# Designing a nanobody against prefoldin subunit 2

The target is prefoldin subunit 2 from the rust fungi (Pucciniales), or possibly one domain of it.

Target sequence: MATPRPSNQELVQTVRSLREEIRTLDAKASQLDRDLEEYGVVMDTLKKAEPDRKCFRLVGGVLVGRTVKEILPGLEQQRSNIDEVLKSLASHYQKKSVELQEYQQKWNIKITTAPS

Starting nanobody: QVQLVESGGGSVQAGGSLRLSCVASGDISSISTMGWFRQAPGKEREGVAALRTAAGIVYYADSVKGRFTVSLDNAKNTVYLQMNSLKPEDTALYYCAARKYYRSSSDPYSDFDYWGQGTQVTVSA

Here is the predicted structure of the unmutated complex.
């Protein structure tokens, strides 16, 4: 019926583990959000350029010249891919946050934050 | 629906300290971030501190780093702002705010959904 209260060591270990997972998700999402901002800036710049203007990029270690109109679709696809990963990370973060919150409520665990 | 109630404001002389409290109630299980904001007369509202509640990460505005500290009492659903070494420039109406659901952002002070009514902090020279 009711589970016995875990030891204090088990409680600390579980909270620490969940928080570590949450912090990892937050860090990855924050980096990808910065990448999205960079893609937006690059794409806005390219959209103002002449479509036939040449740009150079690395493709499999080889420097290749492409026109602006040839590059933009690939950048838009990559931006879309990053946005999808961000949505997945946000969903996973939310699930883990609820899991942590429910664990802390179940066992009456007090959380404190350190000063920065 | 989330309701936020601030308390602890008041008047102090420069160099003094105050502790603000914000009690959250309602559907609080979905809160991802708690924040403190302030607005001085004639100025735009600015973020002071933000706490990612699940991760335990705190962000501070540069103007308050080293003087202000955020803490959370999860059992009371209360977030605190300890304000030390207060300056007249800290005079403002201080707001507690909350953001539901996680969304990453390079700006820790964006997209807050719920706001308290504010508590006045006045620091005399």
């Amino acid at each position: 019926m009711a589970t016995p209260r875990p030891s204090n060591q088990e409680l600390v270990q579980t909270v620490r583990s969940l928080r570590e997972e949450i912090r990892t998700l937050d860090a990855k999402a924050s980096q990808l959000d910065r990448d999205l901002e960079e893609y937006g800036v690059v794409m806005d710049t390219l959209k103002k350029a002449e479509p036939d203007r040449k740009c150079f990029r690395l493709v499999g270690g080889v420097l290749v010249g492409r026109t602006v109109k040839e590059i933009l679709p690939g950048l838009e696809q990559q931006r879309s891919n990053i946005d999808e990963v961000l949505k997945s990370l946000a969903s996973h973060y939310q699930k883990k946050s609820v899991e942590l919150q429910e664990y802390q409520q179940k066992w009456n665990i007090k959380i404190t934050t350190a000063p920065s | 629906q989330v309701q936020l109630v601030e308390s602890g404001g008041g008047s102090v002389q420069a160099g003094g300290s105050l502790r603000l409290s914000c009690v959250a109630s309602g559907d609080i299980s979905s809160i991802s971030t708690m924040g403190w904001f302030r607005q001085a007369p004639g100025k735009e509202r600015e973020g002071v501190a933000a706490l990612r509640t699940a991760a335990g990460i705190v962000y501070y505005a540069d103007s308050v780093k080293g003087r202000f500290t955020v803490s959370l009492d999860n059992a009371k659903n209360t977030v605190y702002l300890q304000m030390n070494s207060l300056k007249p420039e800290d005079t403002a109406l201080y707001y507690c705010a909350a953001r539901k659901y996680y969304r990453s952002s390079s700006d820790p002070y964006s997209d807050f959904d719920y706001w308290g009514q504010g508590t006045q902090v006045t620091v005399s020279a």

The target's site spans two helical stretches, around Arg19 to Arg34 and Leu86 to Gln104, and a loop from Ile109 to Pro115. Numbering is sequential along each chain, with no antibody scheme.

Every structure and binding effect described here is computed rather than measured. Each round makes replacements in the template, the best binder so far.

## Round 1

Q: Would Ser29→Gly make binding weaker or stronger?

A: Probably neither; the predictions are roughly equal. Both residues merely graze target Gln101 from CDR1, suggesting little is at stake, although binder Ile57 gains packing against target Arg23. The template stays.

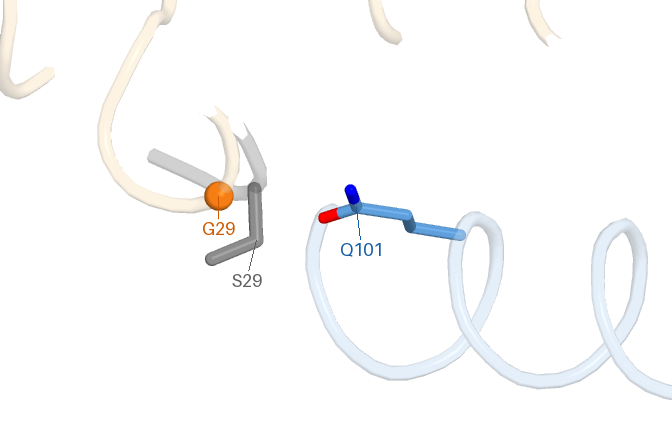
Ser29→Gly near target Gln101, with the old side chain gray, the new orange and target residues blue. Only one of the repeated predictions is pictured each time, with dashes for its possible hydrogen bonds; the discussion ignores those that don't recur across predictions.

## Round 2

Q: Does binding survive Tyr102→Gly intact?

A: No, predicted binding weakens greatly. This CDR3 tyrosine hydrogen-bonds to target Asp26, packs against Asp26, Ala29, Ala90 and Tyr93, and bonds to Gln94 through its backbone. Glycine removes a ring bridging both helices, which may explain why the variant has no reliable placement.

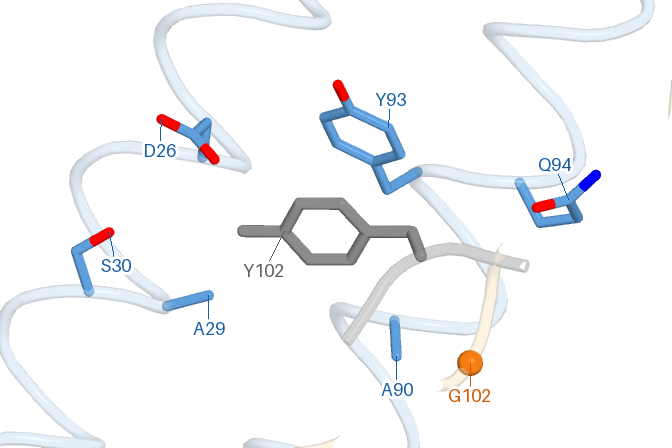
Tyr102→Gly laid onto the earlier pose, with target Asp26, Ala29 and Tyr93.

## Round 3

Q: Is binding diminished by Tyr102→Ala?

A: Yes, greatly, by prediction, and the pose is again uncertain. Alanine is less flexible than glycine, so the missing tyrosine contacts look a likelier cause than a loosened loop.

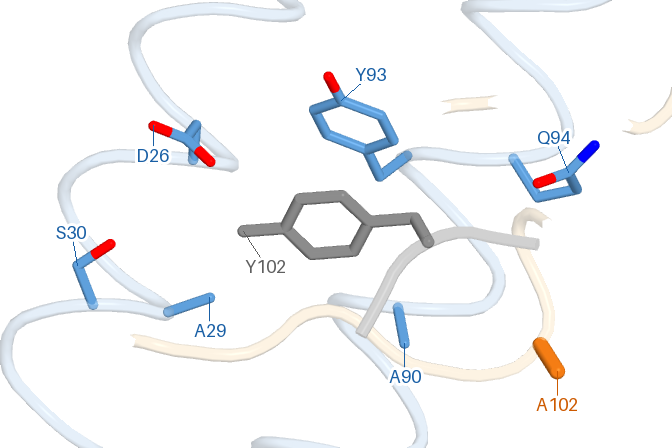
Tyr102→Ala laid onto the earlier pose, with target Asp26, Ala90 and Tyr93.

## Round 4

Q: If I order Tyr102→Ala with Asp111→Gly, should I expect better or worse binding?

A: Expect far worse. Binder Asp111 has no steady target contact, and removing its charge fails to restore a dependable pose without the tyrosine.

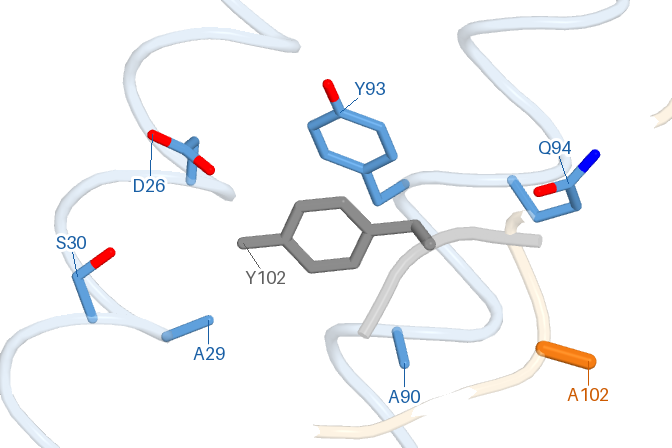
Tyr102→Ala from this pair, laid onto the earlier pose beside target Asp26 and Tyr93.

## Round 5

Q: Any binding penalty from Ala54→Lys with Ala55→Asn?

A: Yes, a large predicted penalty. In CDR2, Ala54 nestles against target Ile22 and Ser97, and the two alanine backbones hydrogen-bond to target Arg19 and Arg23 respectively. The variant cannot be placed confidently. Larger side chains may crowd this close approach, but neither replacement is isolated.

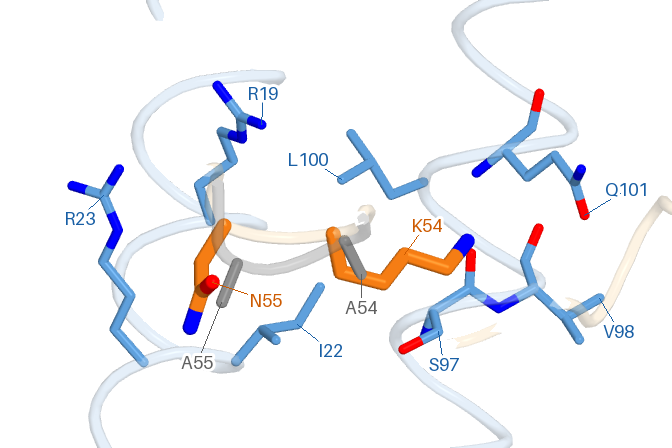
Ala54→Lys and Ala55→Asn laid onto the earlier pose, with target Arg19, Ile22 and Arg23.

## Round 6

Q: Imagine only Ala55→Met differs from the template. How would affinity compare?

A: Predicted affinity is lower. Alanine's backbone bonds to target Arg23, whereas methionine leaves the pose uncertain, perhaps for lack of room. The starting design remains the template.

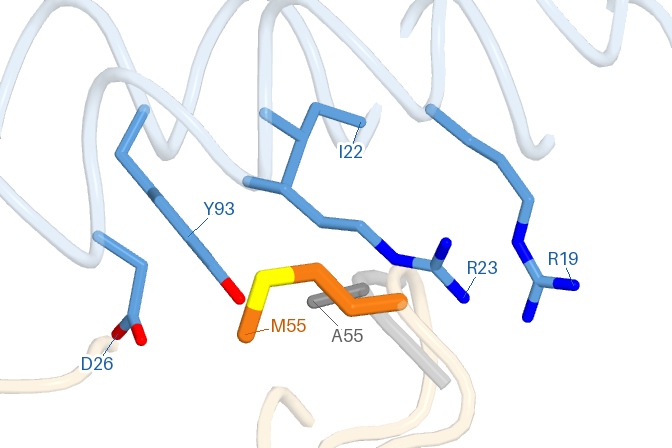
Ala55→Met laid onto the earlier pose, with target Ile22, Arg23 and Asp26.

## Round 7

Q: Would Gly56→Leu with Ser105→Arg make binding weaker or stronger?

A: Stronger, the prediction says. Gly56 only brushes the target, while leucine packs against target Arg19, Ile111 and Ala114 and makes a backbone hydrogen bond to Arg23. Binder Arg105, like the serine, just grazes target Asp33. Binder Ile57 and Leu72 gain packing, and Asn74 switches its hydrogen bond from target Gln104 to the Ile111 backbone.

Leucine's nonpolar bridge between helix and loop is a plausible explanation, but the credit belongs to the pair. Both enter the template.

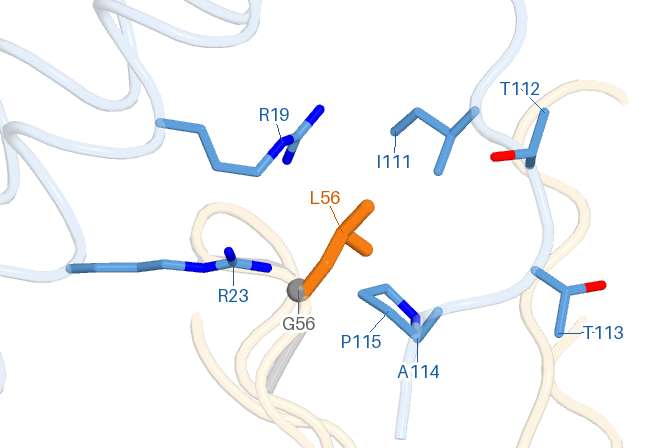
Gly56→Leu with target Arg19, Arg23, Ile111 and Ala114.

## Round 8

Q: Does binding survive Tyr102→Pro with Arg105→Ser intact?

A: No, modelled binding weakens greatly, and no trustworthy pose emerges. Binder Tyr102 still bridges the helices in this template, while Arg105 only skims target Ser30 and Asp33. Rounds 2 and 3 point to the lost ring, though proline's rigidity or the lost arginine could contribute.

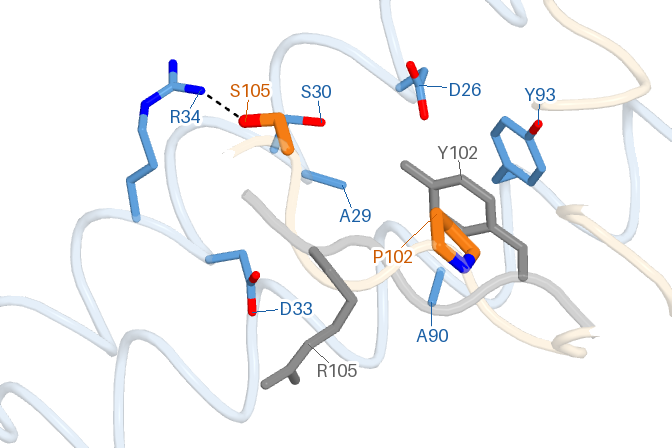
Tyr102→Pro and Arg105→Ser with target Asp26, Asp33 and Tyr93.

## Round 9

Q: Is binding diminished by Ser104→Tyr?

A: No; predicted binding is enhanced. Serine packs only against target Ala29. Tyrosine covers Asp26, Ala29 and Ser30 and hydrogen-bonds to Asp26 and Ser30, so a broad ring with a hydroxyl seems to suit this partly polar helix face.

Binder Tyr101 also gains packing against target Tyr93 and Gln94 and a hydrogen bond to Ser97, while binder Tyr102 and Leu56 each lose a hydrogen bond. Tyr104 joins the template.

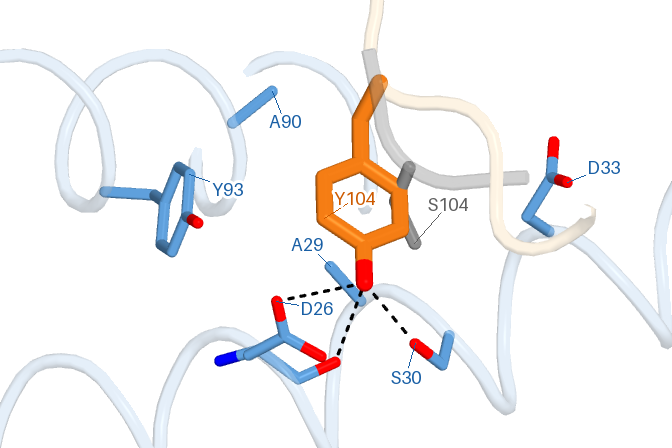
Ser104→Tyr with target Asp26, Ala29 and Ser30.

## Round 10

Q: If I order Ser29→Asn with Ala54→Leu, should I expect better or worse binding?

A: Expect far worse; the pose becomes uncertain. Binder Ser29 hardly meets the target, whereas Ala54 fits against target Ile22 and Ser97. Crowding at position 54 would also fit round 5, but neither round tests it alone.

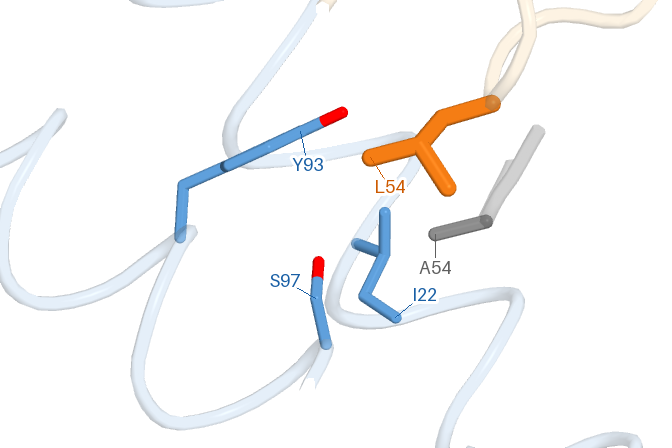
Ala54→Leu with target Ile22, Tyr93 and Ser97.

## Round 11

Q: Any binding penalty from Ser106→Leu?

A: Yes, a predicted penalty. Serine packs against target Ser30 and Asp33 and bonds to Asp33 through both hydroxyl and backbone. Leucine keeps only the backbone bond, suggesting that this acidic spot prefers a small polar partner. Binder Tyr101 also loses contacts as Tyr102 regains some.

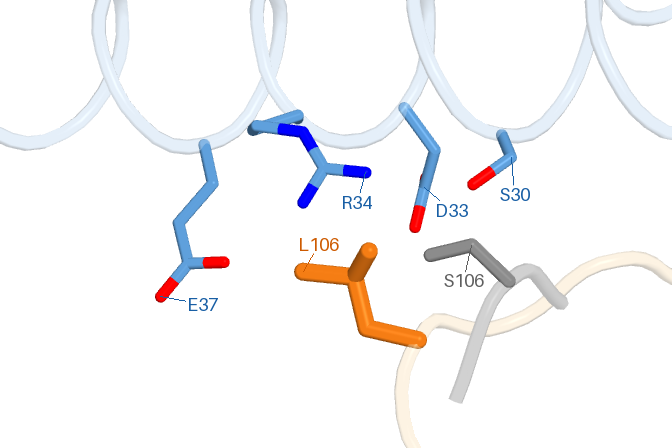
Ser106→Leu with target Ser30 and Asp33.

## Round 12

Q: Imagine only Ala55→Gly differs from the template. How would affinity compare?

A: Computed affinity is far lower. The backbone bond to target Arg23 persists and some contacts appear elsewhere, but binder Tyr101 loses its hold on target Tyr93, Gln94 and Ser97. Taken with round 6, this suggests alanine steadies CDR2 without crowding it.

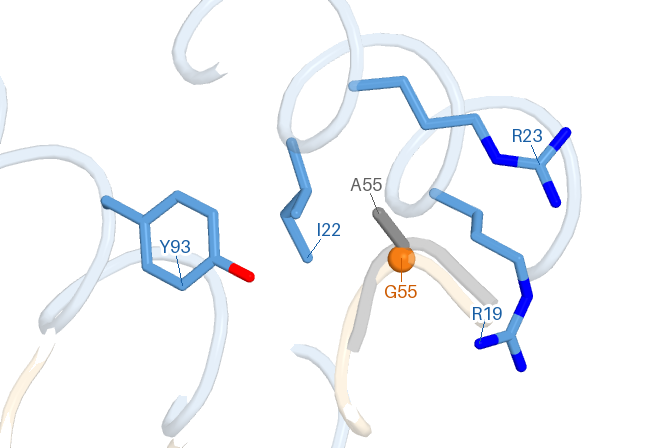
Ala55→Gly with target Ile22, Arg23 and Tyr93.

## Round 13

Q: Would Ile57→Gly make binding weaker or stronger?

A: Much weaker, by prediction. Isoleucine lightly touches target Arg23 and Asp26, and glycine makes no lasting contact. That hardly explains so large a drop; isoleucine may help shape CDR2.

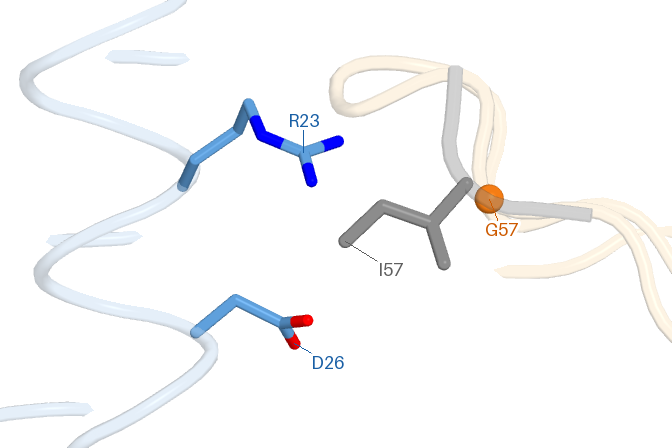
Ile57→Gly with target Arg23 and Asp26.

## Round 14

Q: Does binding survive Ile57→Ser intact?

A: No, predicted binding weakens, though less than with glycine. Serine grazes target Asp26, while binder Asn74 and Tyr101 lose hydrogen bonds to target Ile109 and Ser97 respectively. These indirect losses fit a supporting role for isoleucine's branched side chain.

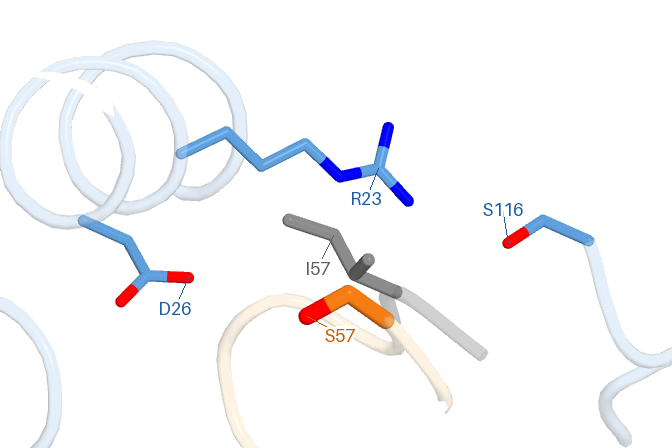
Ile57→Ser with target Arg23, Asp26 and Ser116.

## Round 15

Q: Is binding diminished by Leu56→Gly with Arg105→Ser?

A: Yes, modelled binding falls sharply, with no reliable pose. Undoing round 7 removes leucine's packing against target Arg19 and a salt bridge that arginine now makes with target Asp33. Their separate shares remain unknown, and the round 9 template stands.

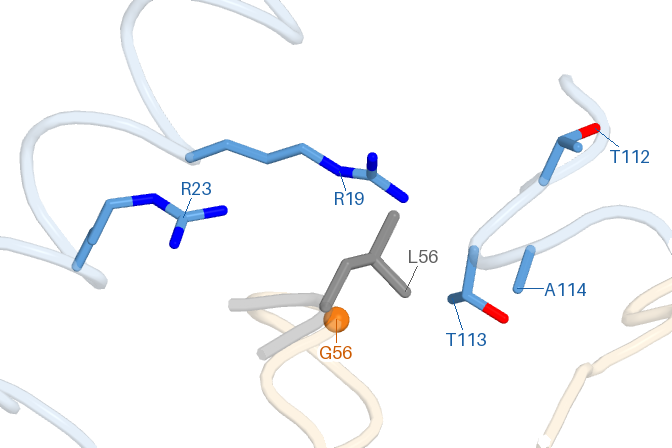
Leu56→Gly with target Arg19, Arg23 and Ala114.

## Round 16

Q: If I order Tyr102→Ala on this template, should I expect better or worse binding?

A: Better; predicted binding improves. Unlike in round 3, Tyr102 has no steady target contact to lose, and alanine makes none either. Binder Tyr101 and Tyr104 appear to have taken over its job.

Binder Ser29 gains a backbone bond to target Gln94, while binder Asn74 and Tyr104 each lose a hydrogen bond, so the contacts do not clearly explain the gain. Ala102 enters the template.

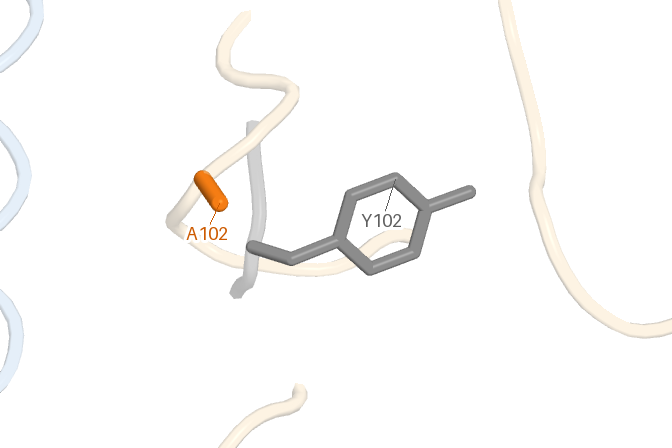
Tyr102→Ala, with no target residue close enough to draw.

## Round 17

Q: Any binding penalty from Tyr101→Phe with Arg105→Lys?

A: None predicted, and no bonus either. Phenylalanine keeps the packing against target Tyr93, Gln94 and Ser97 but lacks the hydroxyl that bonds to Ser97. Lysine forms a salt bridge with target Asp33, which arginine only brushes in this template. The effects may cancel, or both may be small. The template stays.

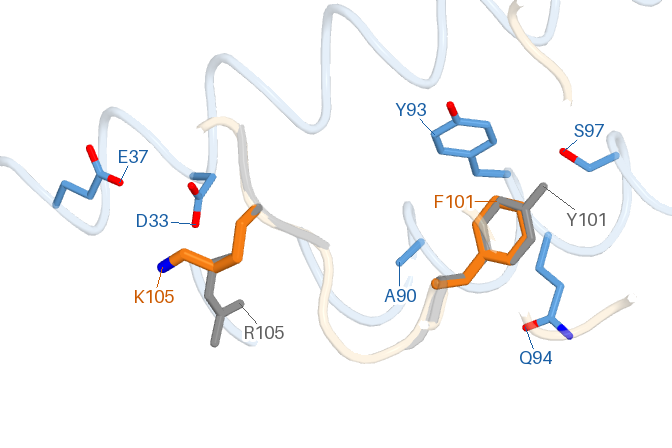
Tyr101→Phe and Arg105→Lys with target Asp33, Tyr93 and Ser97.

## What this target wants

The best design is that of round 16, carrying Gly56→Leu, Tyr102→Ala, Ser104→Tyr and Ser105→Arg. It is predicted to bind far better than the start, with a confidently modelled interface.

Final sequence: QVQLVESGGGSVQAGGSLRLSCVASGDISSISTMGWFRQAPGKEREGVAALRTAALIVYYADSVKGRFTVSLDNAKNTVYLQMNSLKPEDTALYYCAARKYARYRSDPYSDFDYWGQGTQVTVSA

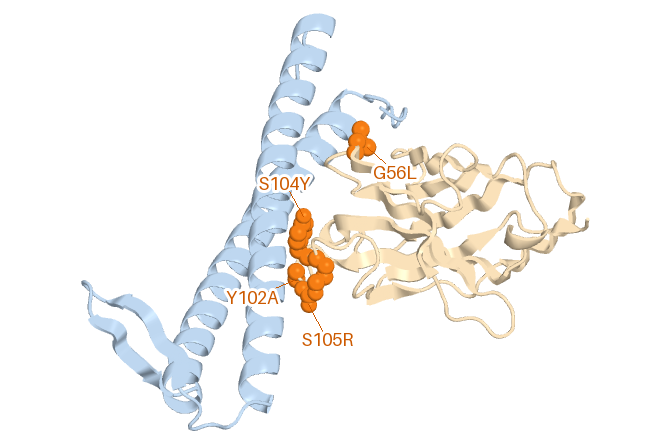
The final complex, target pale blue and binder pale orange, with side chains that differ from the start as orange spheres.

In CDR3, the predictions favor aromatic rings against both helices: Tyr104 over target Asp26 to Asp33, and Tyr101 against target Tyr93, Gln94 and Ser97. Small, polar Ser106 suits target Asp33. Phe101 with Lys105 does about as well, and the value of a positive charge at 105 is never tested alone.

In CDR2, they favor alanines at 54 and 55, close to target Arg19, Ile22 and Arg23, followed by nonpolar Leu56 and Ile57. Binder Arg52 forms a salt bridge with target Asp26, and framework Leu72 and Asn74 rest against target Ile111, though these positions are never varied.

The predictions argue against bulk at binder positions 54 and 55, glycine at 55 or 57, serine at 57, leucine at 106, and reverting 56 and 105 together. They favor keeping Tyr102 while it bridges the helices, and trimming it to alanine only once neighboring rings hold that surface.